# Substitutions in a minibinder against a Peptoniphilaceae response regulator

The target is a response regulator transcription factor from Peptoniphilaceae, possibly just one domain of it.

Target sequence: MNRILIVEDELDLANIIKDYLEKELYEVEICSQGDEAIEIFDKFKPSLVILDLMLPGMNGYEICQNIRIKSTIPILILSAKIDEFDKVKGLDLGADDYITKPFRPRELLARVNAQLRRSQVFNKENLEIIEIENIRIYTKEYKVEKDGRDLDLSRNEFELLIFLSKNPRQ

Starting binder sequence: MTEEEKERARREYLESLKELVRQGADPKDADYLMKMVRREFFGPIKERDDRYDAYDVLYDVLMAFVEEMKRR

This is the structural model for those sequences.
Amino acid sequence: MNRILIVEDELDLANIIKDYLEKELYEVEICSQGDEAIEIFDKFKPSLVILDLMLPGMNGYEICQNIRIKSTIPILILSAKIDEFDKVKGLDLGADDYITKPFRPRELLARVNAQLRRSQVFNKENLEIIEIENIRIYTKEYKVEKDGRDLDLSRNEFELLIFLSKNPRQ
Amino acid sequence: MTEEEKERARREYLESLKELVRQGADPKDADYLMKMVRREFFGPIKERDDRYDAYDVLYDVLMAFVEEMKRR
Repeated sequence: MNRILIVEDELDLANIIKDYLEKELYEVEICSQGDEAIEIFDKFKPSLVILDLMLPGMNGYEICQNIRIKSTIPILILSAKIDEFDKVKGLDLGADDYITKPFRPRELLARVNAQLRRSQVFNKENLEIIEIENIRIYTKEYKVEKDGRDLDLSRNEFELLIFLSKNPRQ
Repeated sequence: MTEEEKERARREYLESLKELVRQGADPKDADYLMKMVRREFFGPIKERDDRYDAYDVLYDVLMAFVEEMKRR
């Protein structure tokens, strides 16, 4: 399950973002204090971080740098002002994307999904078609072809075939 | 939220924005205005889907308000 860490001191906003993300079945943790961000990052091991730069008493720039030293996961920056964003962009911190506040919830979710999809492409984790010899399995369409002919499988047979195709005998 | 609830929210959020500016808030500071209206109205909203709807309504009202203020 993809885990998302939100570093944001406005708890009402953080919970709104969390609500959007949990509707997509993400596991979400909120950090409202920057001096705890790295500890929570290490324990929660998120797949993506949403980071607000304008944290009171915290240096969001430094948090981003400290995460980037130890991780390549996507970091999405929340920024209230274009000038703030320009400073972060000019420093080349390795943040992957940004969004200005206030933002549309659908835009935030789309950027999260895009960043996670991009990360997964490098790992080749979501095969749409599995080919073994003369058998083609269309995992998203729940279809199986053998020698170009559709096979009529029960749901249990299809799921067993998927399991076996991902765990071949040695 | 129902469409009737959304229409009431639009009116309430707009009145709150106008009052904030009358009290000295920068009418072009969208982030601040968003924050203050959320503080005023979002506490009683218990359901996640209602908060989502309320946020979306507020966003639309706010961005139209800020755009109008930039033309003045």

Every structure and binding effect described here is computed, and none has been measured.

## 1. R38F

Does R38F make the starting binder hold the target more tightly or more loosely?

More loosely, by prediction. R38, on the binder's second helix, forms salt bridges with target E10 and D12. Phenylalanine instead lies against target D12 and I16, while binder R39 pairs with E10. A rigid ring may suit this acidic edge poorly. The starting sequence remains the working design.

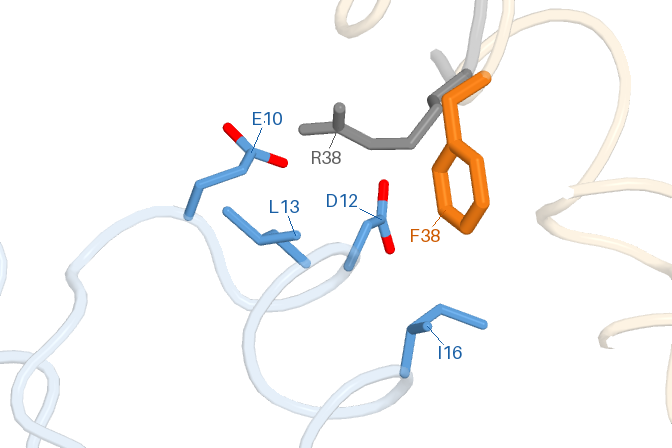
R38F beside target E10, D12, L13 and I16, with the old side chain gray, the new one orange and target residues blue. In every panel, a dashed line is a polar contact in that particular model; only those that persist from model to model count as bonds in the text.

## 2. Y52V

Does Y52V reduce affinity for the target?

No, predicted affinity increases. On the binder's third helix, both tyrosine and valine rest against target Y20, but with valine, binder D56 also hydrogen-bonds to Y20. Removing the bulky ring may let the helix settle more comfortably. Y52V enters the working design.

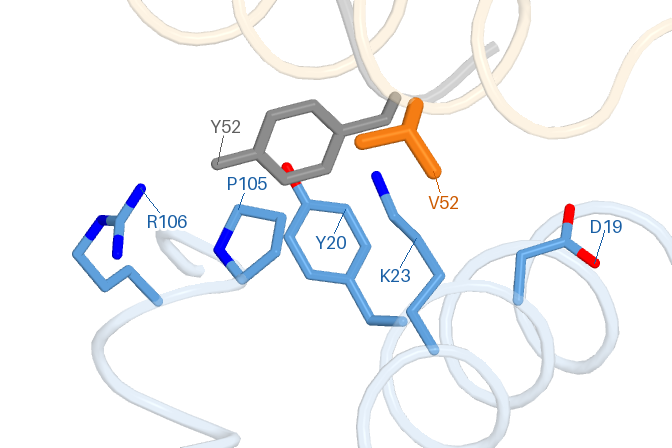
Y52V with target D19, Y20 and K23.

## 3. R48Y

If only variants that improve binding are worth keeping, does R48Y qualify?

It does not; predicted binding goes down. R48, on the third helix, forms salt bridges with target D19 and E22. Tyrosine contacts target D19 and K23 and hydrogen-bonds to the D19 backbone, which apparently does not repay the lost charge pairing. R48 stays.

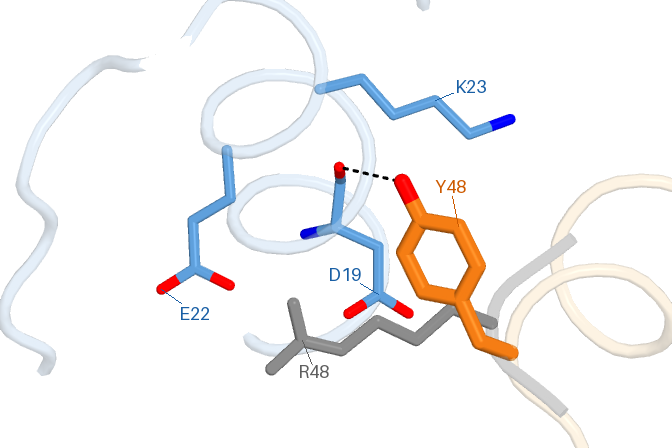
R48Y with target D19, E22 and K23.

## 4. D31H

If the working design acquires D31H, which way does binding move?

Probably nowhere; the prediction is about level. Histidine lies against target A80 and K101, as aspartate does from this spot on the second helix. The negative charge seems dispensable, and the ring finds no new partner. D31 stays.

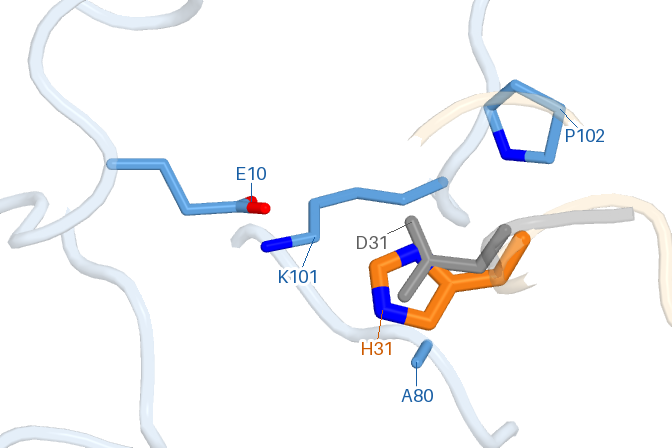
D31H with target E10, A80, K101 and P102.

## 5. D31S

Does the D31S variant bind more tightly or more loosely than the working design?

Neither; it is expected to bind about as well. The small serine only grazes target A80, K101 and P102, suggesting that aspartate's closer contact with A80 and K101 contributes little. The working design is unchanged.

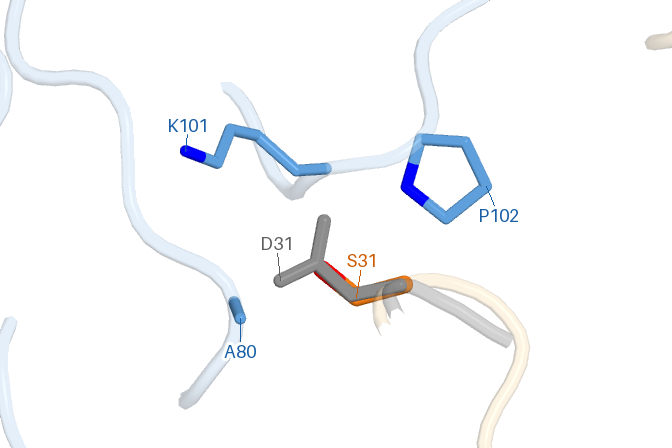
D31S with target A80, K101 and P102.

## 6. D60Y

Does D60Y reduce affinity?

Yes, predicted affinity falls sharply. D60, on the third helix, forms a salt bridge with target R104, which tyrosine hardly reaches. The binder also moves on the target, losing contact between its D31 and target A80 and the salt bridge from its K35 to target E10. The D60 charge pair plausibly anchors the whole arrangement, and it is retained.

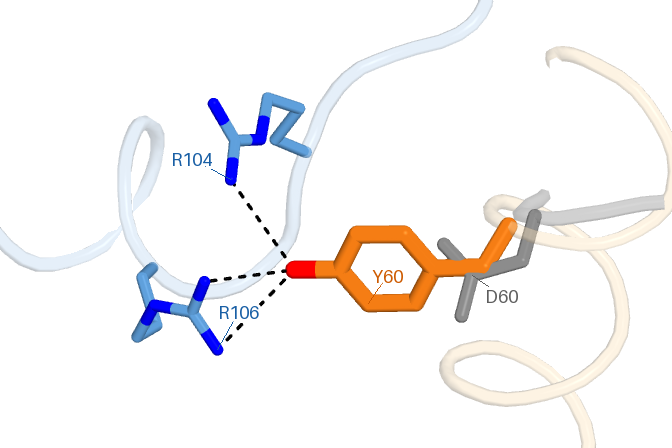
D60Y with target R104 and R106.

## 7. D56P

Does D56P earn a place by improving binding?

No, predicted binding is far worse. Binder D56 hydrogen-bonds to target Y20, but the proline variant yields no reliable bound structure, so its contacts are unknown. Proline lacks the backbone hydrogen that a helix needs and may distort the third helix. D56 stays.

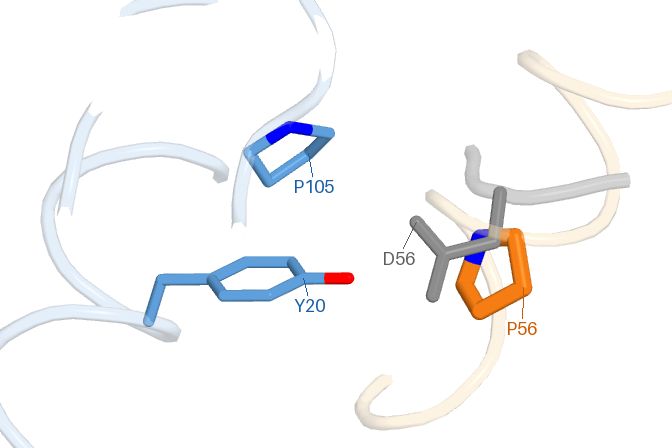
D56P laid onto the working design's pose, with target Y20 and P105.

## 8. V52M

Suppose the working design takes on V52M. Where does binding go?

Upward, the prediction says. Binder V52 touches target Y20 alone, whereas methionine extends across D19, Y20 and K23, and its backbone hydrogen-bonds to Y20. A long, flexible side chain seems to cover this surface better than short valine or the original rigid tyrosine. M52 joins the working design.

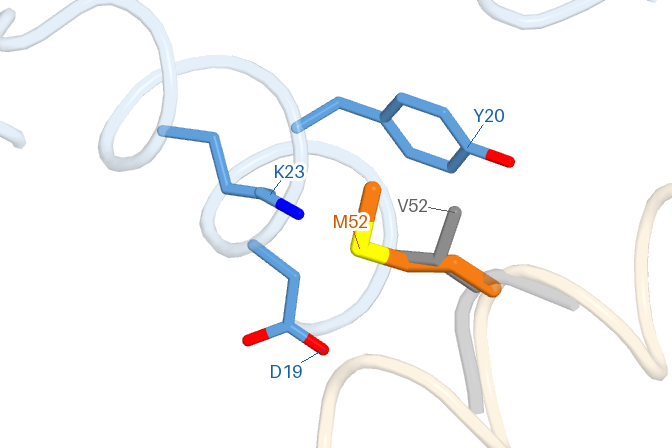
V52M with target D19, Y20 and K23.

## 9. K35R

Is the K35R variant a tighter or a looser binder?

Neither, as modelled. From the second helix, lysine and arginine each lie against target E10 and form a salt bridge with it. Either positive side chain appears to serve, and K35 stays.

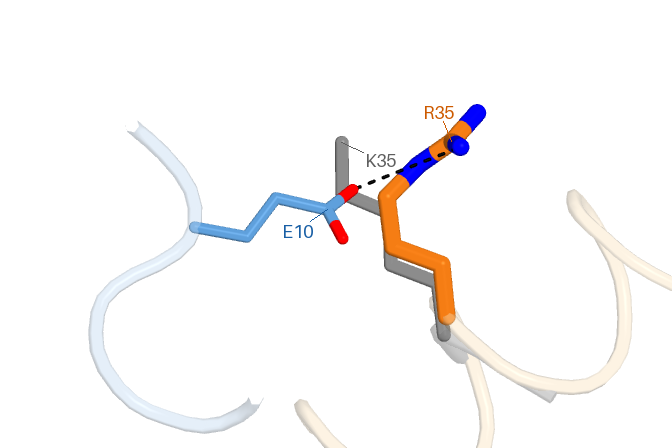
K35R with target E10.

## 10. M34Y

Does M34Y cost any affinity?

Yes, computed affinity decreases. M34, on the second helix, rests against target P102, and so does tyrosine. The contacts do not explain the loss, although a stiff ring may fit around the proline less well. M34 stays.

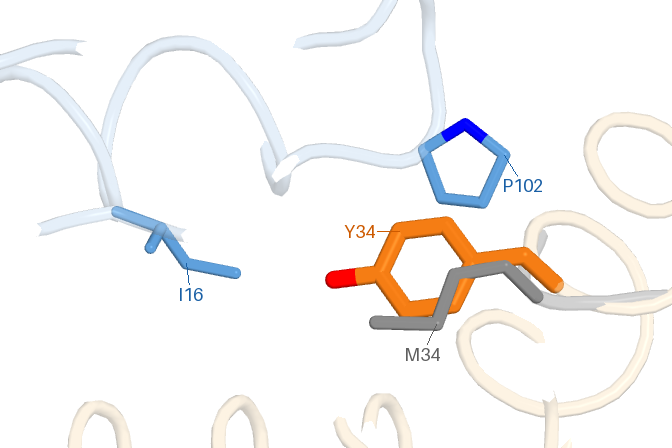
M34Y with target I16 and P102.

## 11. Y55E

Does Y55E count as an improvement?

It does not; predicted binding is flat. Y55, on the third helix, contacts target I16 and P105 and hydrogen-bonds to the backbone of target F103. Glutamate keeps the I16 and P105 contacts but loses that bond.

Elsewhere, binder D31 gains a salt bridge to target K101, and binder R38 settles against target D12 and L13. The salt bridges from binder K35 to E10 and from R38 to D12 disappear. These changes may roughly cancel. Y55 stays.

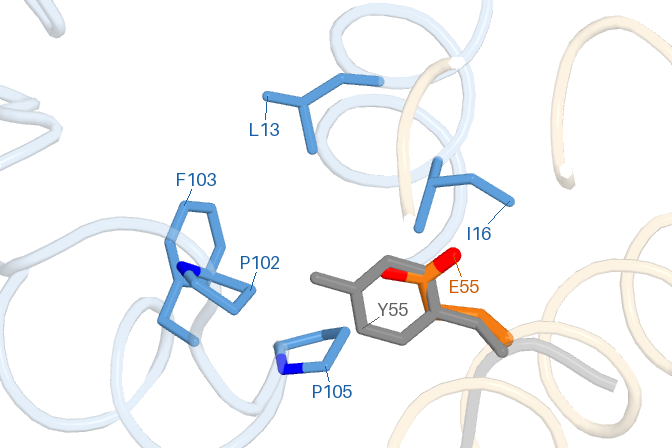
Y55E with target L13, I16, P102, F103 and P105.

## 12. M34L

Which way would M34L move binding?

Downward, by prediction. Leucine preserves the contact with target P102, while the distant salt bridge from binder R48 to target D19 is lost. No local cause is evident, but since tyrosine also fares worse, methionine's unbranched shape may matter. M34 stays again.

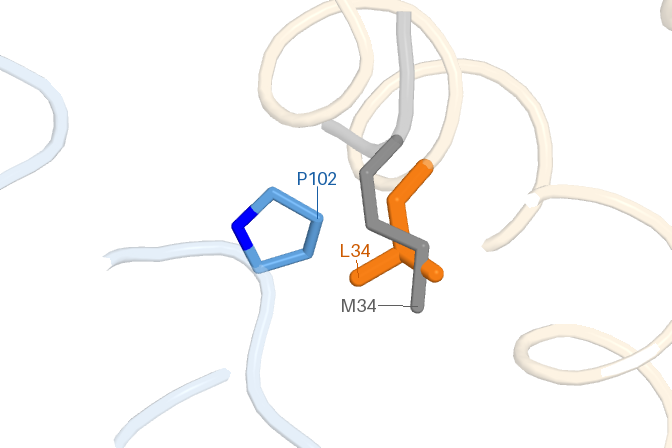
M34L with target P102.

## 13. R38M

Does R38M tighten or loosen the working design's hold?

It is predicted to tighten it. Methionine gives up arginine's salt bridges to target E10 and D12 and lies against D12. Binder R39 now pairs with E10, and binder D31 with target K101. Meanwhile, binder K35 loses its salt bridge to E10, and binder R48 loses those to target D19 and E22.

R39 also pairs with E10 in the R38F variant, so that alone cannot explain the gain. Flexible methionine may fit where a ring does not, although the two are tested in different working designs. R38M is carried forward.

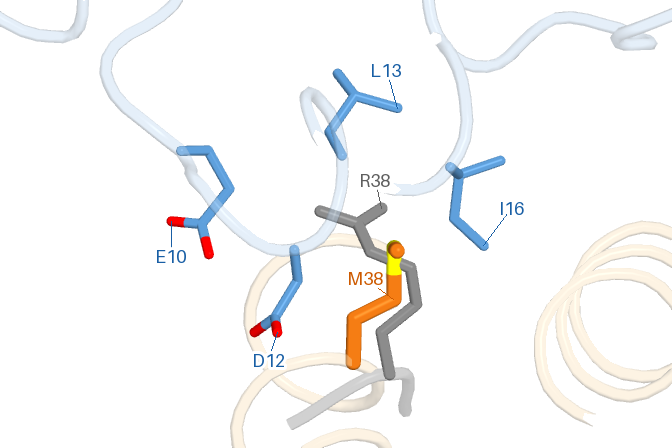
R38M with target E10, D12, L13 and I16.

## 14. D31E

Does D31E lower affinity?

No, predicted affinity holds steady. Like binder D31, glutamate contacts target A80 and K101 and forms a salt bridge with K101. A hydrogen bond from the binder's M52 backbone to target Y20 reappears, without evident benefit. D31 stays.

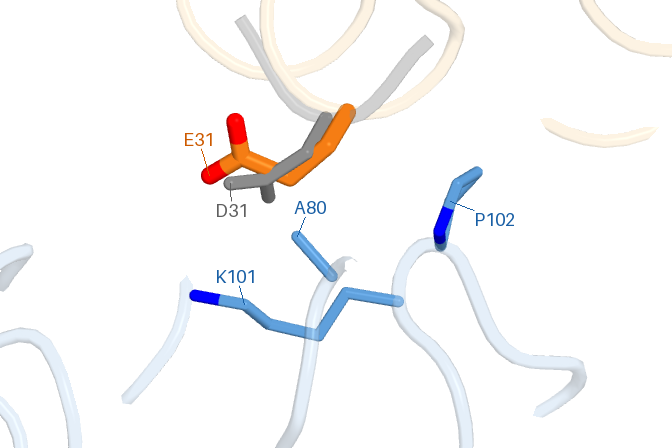
D31E with target A80, K101 and P102.

## 15. Y59D

Is Y59D worth keeping for better binding?

No, predicted binding drops steeply. Y59, on the third helix, spreads across target P102, F103 and R104. Aspartate reaches only R104, forming a salt bridge, while binder D60 loses its own to R104 and binder D31 loses its pairing with target K101.

Binder Y55 gains contact with target F103, and the M52 backbone bonds to target Y20, but these apparently cannot replace the ring's broad coverage of the loop. Y59 stays.

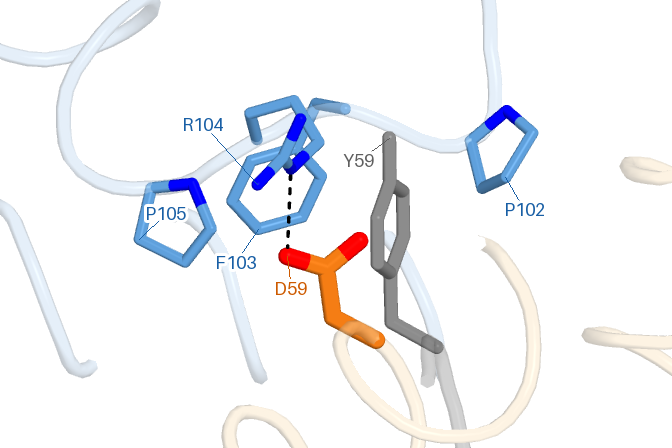
Y59D with target P102, F103, R104 and P105.

## 16. D56E

If the working design acquires D56E, where does binding go?

It is expected to stay about level. Binder D56 now only brushes target Y20 and P105, while the longer glutamate hydrogen-bonds to Y20. That bond seems worth little, suggesting that proline's effect here comes from the backbone. D56 stays.

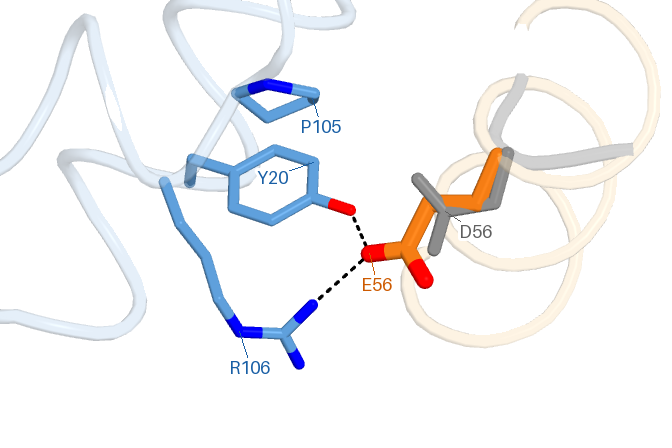
D56E with target Y20, P105 and R106.

## What this target wants from a binder

The best design carries R38M and Y52M, the latter reached through valine. It is predicted to bind far better than the starting binder, and its interface is modelled with confidence.

Final binder sequence: MTEEEKERARREYLESLKELVRQGADPKDADYLMKMVMREFFGPIKERDDRMDAYDVLYDVLMAFVEEMKRR

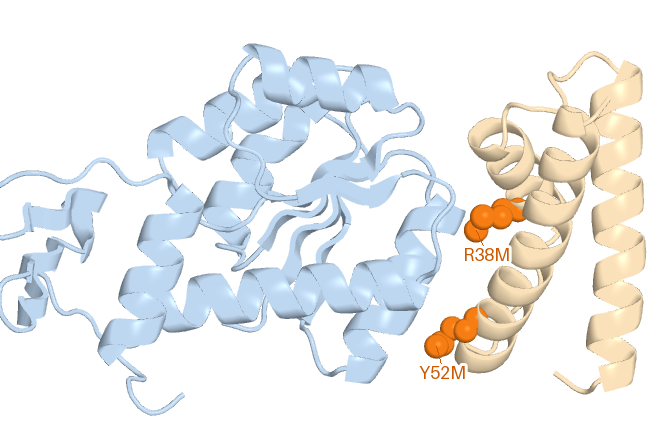
The final complex, with the target pale blue, the binder pale orange and the substituted side chains M38 and M52 as orange spheres.

The predictions favor covering the target's P102 to R104 loop with a large ring at binder position 59 and pairing target R104 with an acid at 60. Methionine is preferred at 34, against target P102, which binder A30 and L62 also touch, though neither is varied.

They also favor flexible, nonpolar methionine at 52, across target D19, Y20 and K23, and at 38, beside target D12. Arginine beats tyrosine at 48, although its salt bridges are absent from the final model. There, binder R39, R51 and D49 pair with target E10, D19 and K23 respectively, and binder F42 rests against target I16; these positions are untested.

Other positions look more forgiving: 31 accepts histidine, serine or glutamate, 35 accepts arginine, and 55 and 56 each accept glutamate. The predictions argue against aromatic rings at 34, 38, 48, 52 and 60, and against leucine at 34. Above all, they disfavor proline at 56 and giving up the ring at 59 or the acid at 60.